# Designing a minibinder against a GIY-YIG domain protein

Our target is a GIY-YIG domain-containing protein from Planctomycetota. The site centres on a loop rich in aromatic and acidic side chains, flanked by the N-terminus and nearby strands and helices.

Here is the target: MSRISTVKFTGKSGVAYPFDVYPYDMFWDEGMAGVYFVSNRHKAKTKKFTHQSLLIGETGDMQREFREHPKSGELTKLKANMICVCRKNSPEQRKKIAEDLIAAYEPPCN

And here is our starting binder, with 64 residues and three helices: MSMSKEEMERYQRSRPWVREVIRRMRAKGMTNEEIKAQAEEAKKNLGSPDGLVLQIVFEILAED

Folding the sequences together gives this model.
Amino acid sequence: MSRISTVKFTGKSGVAYPFDVYPYDMFWDEGMAGVYFVSNRHKAKTKKFTHQSLLIGETGDMQREFREHPKSGELTKLKANMICVCRKNSPEQRKKIAEDLIAAYEPPCN
Amino acid sequence: MSMSKEEMERYQRSRPWVREVIRRMRAKGMTNEEIKAQAEEAKKNLGSPDGLVLQIVFEILAED
């Protein structure tokens, strides 16, 4: 199963954005546009899943982004296991969402 | 076999990356059947227009 679940991440603005959760090792097609939220997803003692944010950005091409991503080594060290995606075709909307989430989460690999 | 220049370039840049993703999946213990299933579900969910990545996955898995 490629999509593991869905989750909402809330930006600094207070807006909650729906994301689809995928494994970090994933076959992206070229030209898929979206906001990405790379995380370490793990189960807390309450048996609820938690996403530690590691890297947040946007791209017009998910395959190119992760084919050429310079921080793969850092992400591995921080135990990245998920790429969560919010699909958006508008570059302006993607940038706004990414900035809102970066401001809220302050990911260490940004 | 009548791939355009654009399609051939997409194939050439995608193929090494798909091989690396498959290598990582195998290192985690995924079987070829599990890798195929994930690729098919990704195509279904992501709506790939030409299926080029799926073709590459199957070609690499067939190299066993």

At the outset, binder V18, V21, I22, M25, I35, A39, V53 and V57 surround target F27, while basic side chains reach for target D25, D29 and E30. Every structure and binding outcome here is computed, not measured. We compare each mutant with the parent, the best design so far.

## 1. W17N, R24L and A42L

Together, W17N, R24L and A42L likely disfavor complex formation severely. In the parent, W17 lies against target F27, W28, Q63 and R67, R24 forms a salt bridge with target D25, and A42 sits by target M26. The mutant cannot be placed reliably, so lost aromatic surface, lost charge and crowding all remain suspects.

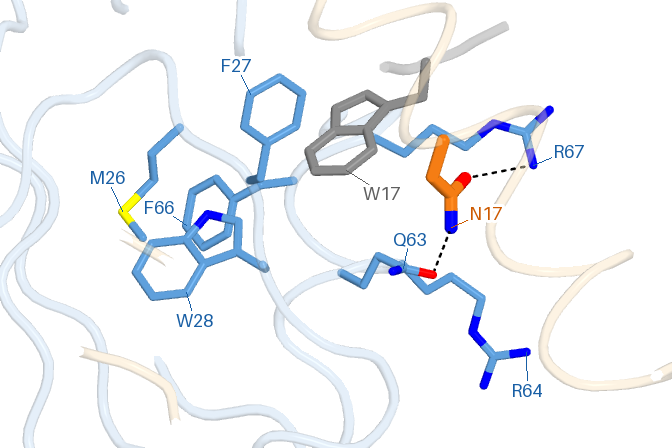
W17N beside target F27, W28, Q63 and R67, with the old side chain gray, the new one orange and the target's residues blue. Here and below, any dashes link polar atoms that lie close in one sampled model; the text goes by what most predictions agree on, which may be fewer bonds.

## 2. R24Y, A42Q and V57L

R24Y, A42Q and V57L, compared with the parent, produce much looser predicted binding. Again no dependable complex emerges. Tyrosine cannot replace arginine's charge opposite target D25, and the other mutations enlarge side chains already touching target M26 and F27.

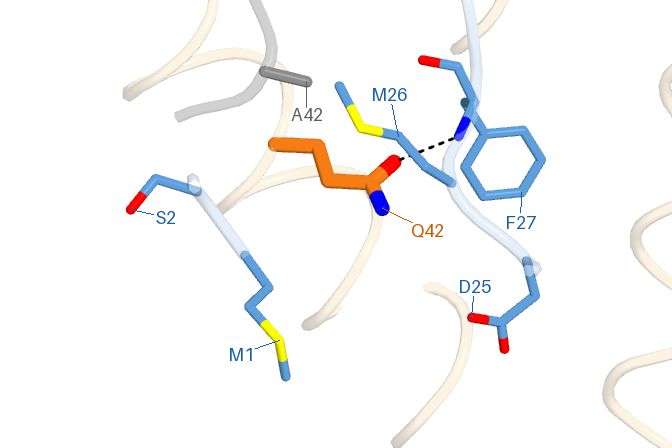
A42Q near target S2, D25, M26 and F27.

## 3. V18F, I22F and A42D

When V18F, I22F and A42D are applied, predicted contact with the target should weaken drastically. The binder's position becomes uncertain. Plausibly, the new rings overfill the space for target F27, or aspartate is poorly tolerated against the nonpolar target M26.

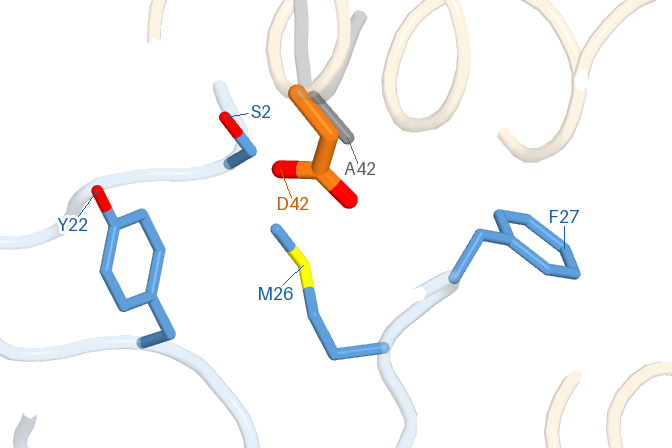
A42D near target S2, M26 and F27, with the mutant laid onto the earlier design's pose.

## 4. N45A

N45A is worth a look, because it improves predicted binding. This helix 2 position gives up a hydrogen bond to target S2, and alanine only grazes target I4 and Y22. Elsewhere, binder Q38 leaves target S2, and binder D50 no longer sits near the like-charged target D29. Less repulsion, or alanine's preference for helices, may outweigh the lost bond. This becomes the parent.

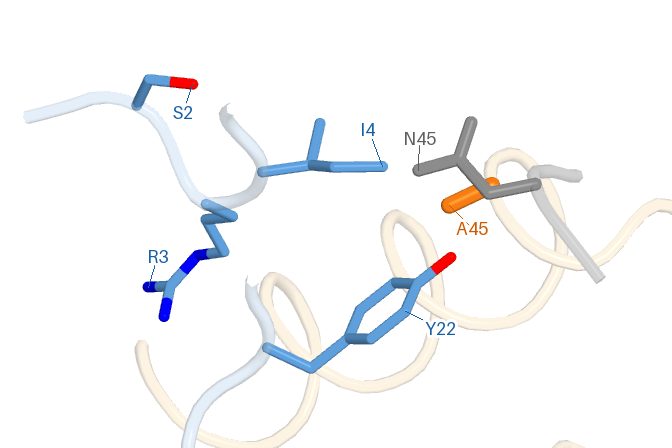
N45A near target S2, R3, I4 and Y22.

## 5. Q12N, W17Y and M25L

For the mutant with Q12N, W17Y and M25L, we'd expect binding on par with the parent's. Position 12 has no lasting target contact either way, and L25 meets target D25 and F27 as methionine does. Y17 loses contact with target F27 but hydrogen-bonds to the backbone of target M26 and W28, perhaps an even trade. We keep the parent.

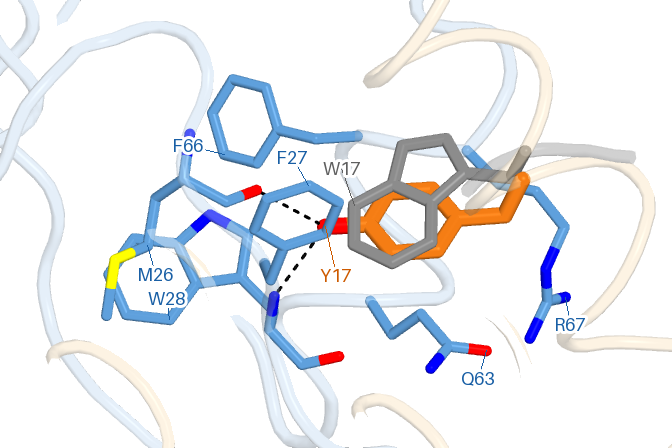
W17Y among target M26, F27, W28, Q63 and R67.

## 6. W17H, Q38H and F58Y

In predicted binding, the mutant with W17H, Q38H and F58Y is improved. H17 gives up target F27 and R67, stays against W28 and Q63, and hydrogen-bonds to the W28 backbone. Binder R13 now makes a backbone hydrogen bond with target R67 in place of a like-charge approach, and binder V21 reaches target M26.

H38 loses glutamine's bonds to target R3 and D25, and position 58 stays off the interface. A compact polar ring at 17 may suit the loop's exposed backbone, but we cannot apportion the credit. All three mutations carry forward.

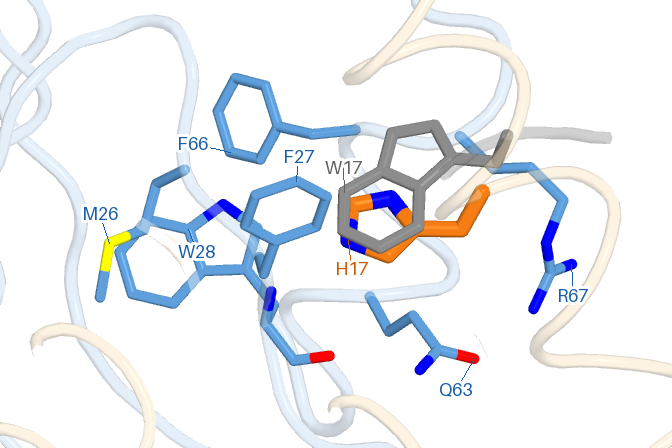
W17H among target F27, W28, Q63 and R67.

## 7. A39R, L46Y and S48D

A39R, L46Y and S48D likely disfavor complex formation strongly, and no trustworthy arrangement is found. In the parent, A39 borders target F27, L46 nestles among target Y22, M26, W28 and M32, and S48 hydrogen-bonds to target D29. Arginine and tyrosine could crowd those nonpolar contacts, while aspartate would set acid against acid.

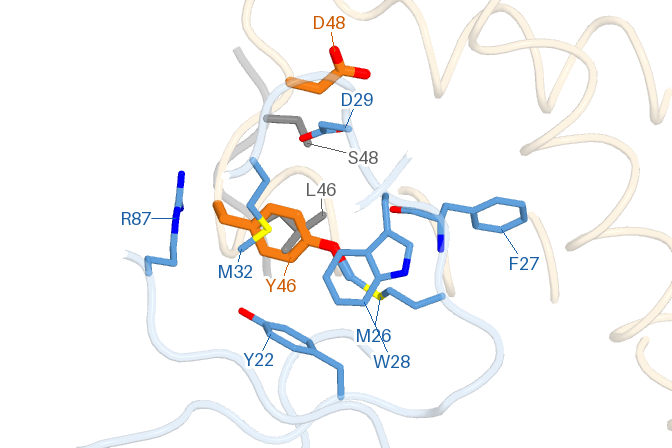
L46Y and S48D near target Y22, M26, W28, D29 and M32.

## 8. K44R

K44R, compared with the parent, produces roughly equivalent predicted binding. Neither side chain at this helix 2 position holds a contact with the target, and the charge is conserved. The parent keeps its lysine.

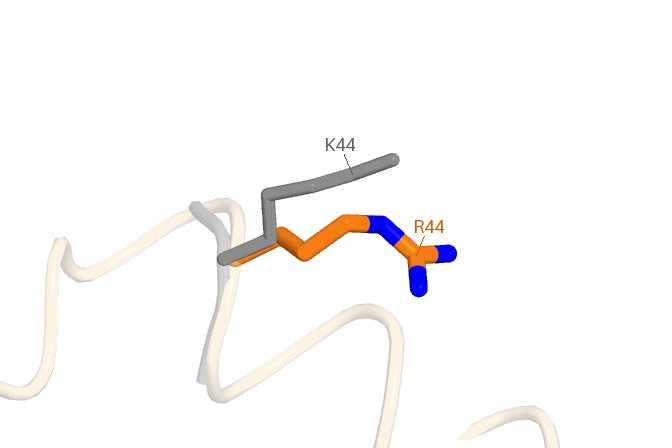
K44R, with no target residue close enough to be drawn.

## 9. H17W, H38Q and A45N

When H17W, H38Q and A45N are applied, predicted contact with the target should weaken. These restore the starting sequence except for Y58, so that tyrosine alone does not seem to explain our gains. W17 regains target F27 and R67 but loses the bond to the W28 backbone, and binder R13 again approaches the like-charged target R67. Q38 bonds to the backbone of target D25, while N45 only skims the target.

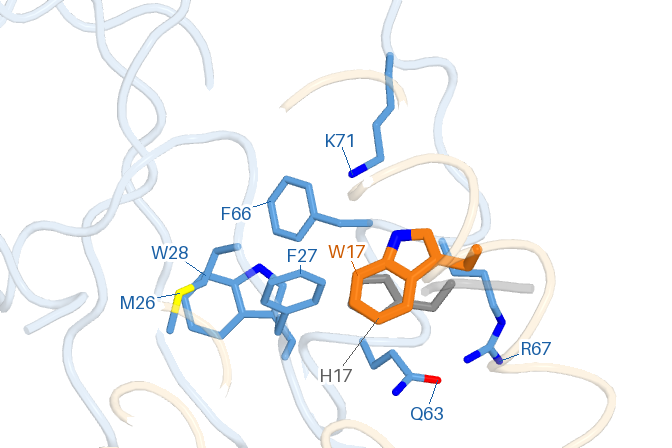
H17W among target F27, W28, Q63 and R67.

## 10. R24W, I35L and A45T

The combination of R24W, I35L and A45T deserves a look, because it greatly impairs predicted binding. W24 abandons the salt bridge with target D25 and leans on target K71. L35 scarcely reaches target F27, and T45 meets target R3, while binder H38 gains target D25 and F27. Every mutant lacking R24 has fared badly, which suggests its charge matters, though it never changes alone.

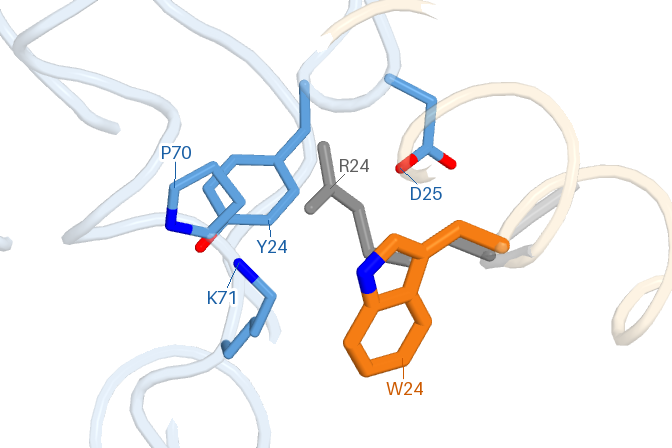
R24W near target Y24, D25 and K71.

## 11. A42F

For the A42F mutant, we'd expect binding to be far weaker than the parent's. Alanine touches just target M26; phenylalanine adds target P23 and F27, while binder I35 loses F27. So more contact need not help. This single mutation suggests that helix 2 needs a small residue here to sit close to the loop, which also fits the results with leucine, glutamine and aspartate.

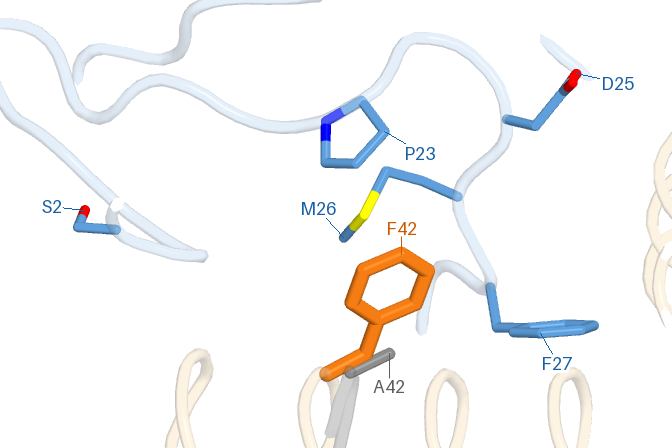
A42F against target P23, M26 and F27.

## 12. S48P

As for predicted binding, the S48P mutant is impaired. Serine, in the binder loop after helix 2, hydrogen-bonds to target D29. Proline has no donor to offer and makes no lasting contact, and binder I35 again loses target F27. The missing bond is a plausible cause, though proline may also reshape the loop.

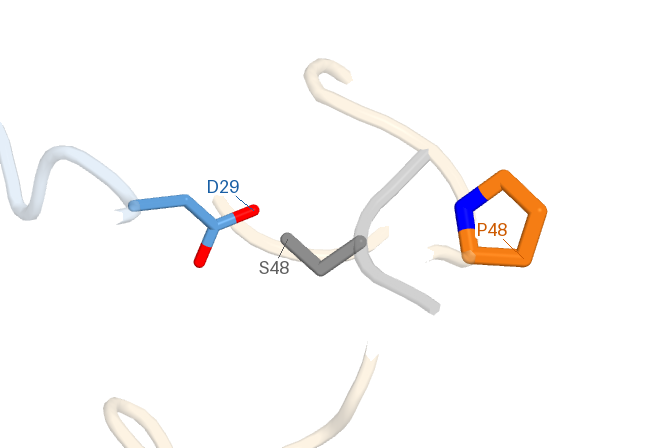
S48P beside target D29.

## 13. R13D, E41Q and V57T

R13D, E41Q and V57T likely disfavor complex formation heavily, leaving no credible docked structure. R13D turns the salt-bridge partner of target E30 into another acid. V57T brings a hydroxyl to the nonpolar lining around target F27, and E41Q removes a charge beside target S2. Charge reversal is the obvious suspect, but it is not isolated.

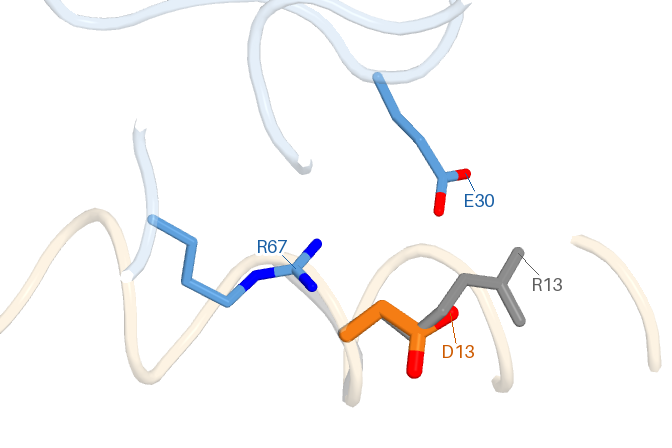
R13D near target E30 and R67, with the mutant laid onto the earlier design's pose.

## 14. S14Y, E20N and V21I

S14Y, E20N and V21I, set against the parent, produce far looser predicted binding. Y14 trades serine's hydrogen bond with target Q63 for one with target E30. N20 loses a faint contact with target R67, and I21 keeps target F27 but loses D25 and M26. Binder H17 shifts from target W28 to the R67 backbone, suggesting that added bulk displaces helix 1.

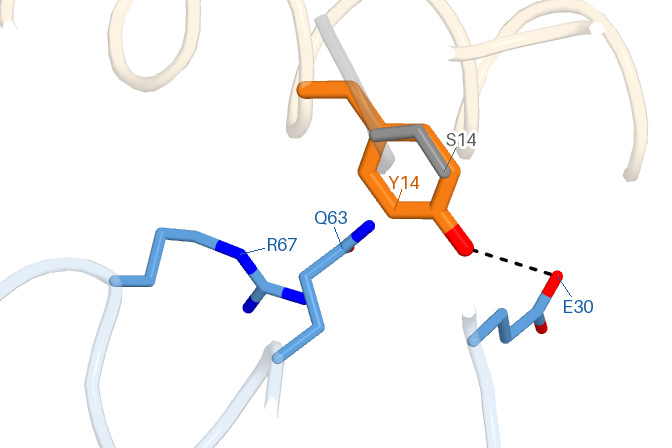
S14Y near target E30, Q63 and R67.

## 15. R10Q, A42R and V53A

When R10Q, A42R and V53A are applied, predicted contact with the target should weaken. The binder docks differently. Q10, without the salt bridge to target E30, lands near target S5, V21 and R41. R42 bonds to the backbone of target Y24, M26 and F66, and A53 moves from target F27 to D25 and M26. Perhaps arginine cannot fit the original arrangement, consistent with other enlargements at 42.

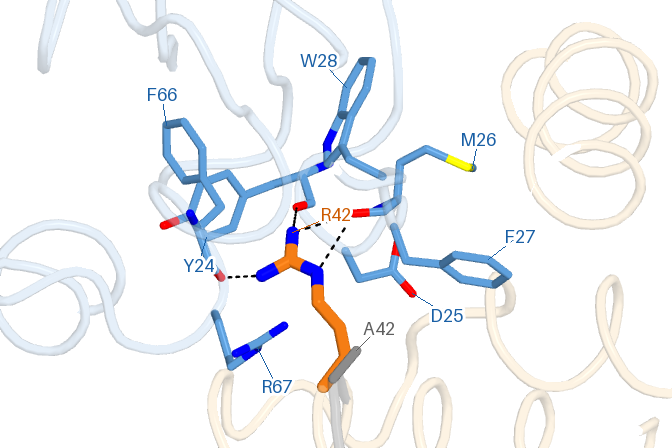
A42R near target Y24, M26, F27 and F66, with the old binder laid onto the new pose.

## 16. R10K, M25L and V53I

The set R10K, M25L and V53I merits a look, because it improves predicted binding. K10 touches target E30 without arginine's salt bridge, L25 keeps target D25 and F27, and I53 stays against F27. Binder H38 now engages target P23, F27 and the D25 backbone. Isoleucine's extra carbon may fill the pocket around target F27 better, although no mutant tests it alone. This is our new parent.

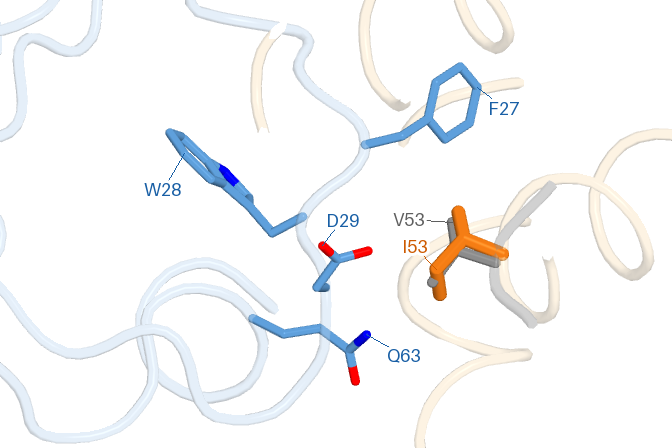
V53I near target F27, W28 and D29.

## 17. H17Y, H38Y and L46H

For the mutant with H17Y, H38Y and L46H, we'd expect binding far weaker than the parent's. Y17 bonds to the target loop's backbone as before, and Y38 keeps histidine's contacts while adding target M1 and M26. H46 stays among target Y22, M26, W28 and M32, but swaps a backbone bond with target R87 for a bond to the F27 backbone. Binder R13, V21 and L25 lose target R67, M26 and D25, respectively. A polar ring may suit leucine's greasy patch poorly, but the contacts alone don't explain so large a drop.

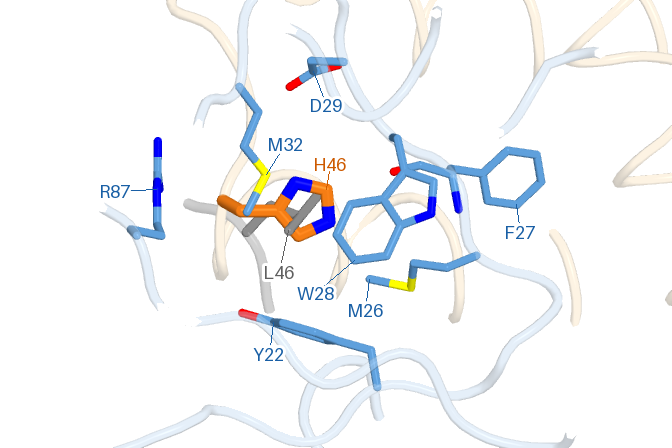
L46H among target Y22, M26, W28, M32 and R87.

## What this target wants

The best design is mutant 16, carrying R10K, W17H, M25L, Q38H, N45A, V53I and F58Y. Its predicted binding is far better than the starting design's, with a confidently modelled interface.

Its sequence is: MSMSKEEMEKYQRSRPHVREVIRRLRAKGMTNEEIKAHAEEAKKALGSPDGLILQIVYEILAED

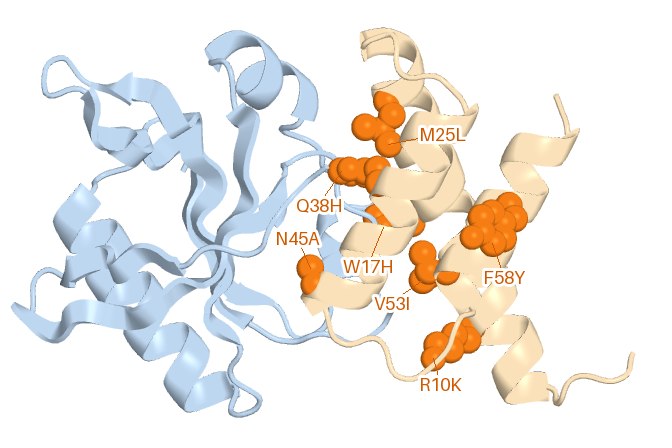
The whole final complex, with the target pale blue, the binder pale orange and side chains that differ from the start as orange spheres.

The predictions favor a snug, largely aliphatic pocket for target F27, built from binder V18, V21, I22, L25, A39, I53 and V57, with L46 covering the nonpolar patch at target M26 and W28. They favor alanine at binder positions 42 and 45, and histidines at 17 and 38 that hydrogen-bond to the target loop's backbone.

Around that core, the favored designs keep binder R24 and K28 opposite target D25, R13 opposite target E30, and small serine donors at 14 and 48 for target Q63 and D29.

The predictions argue most directly against bulk at binder position 42 and proline at 48. With less certainty, since those mutations come in groups, they also disfavor overfilling the pocket, polar residues at 46, losing R24, and placing acids opposite the target's acidic loop.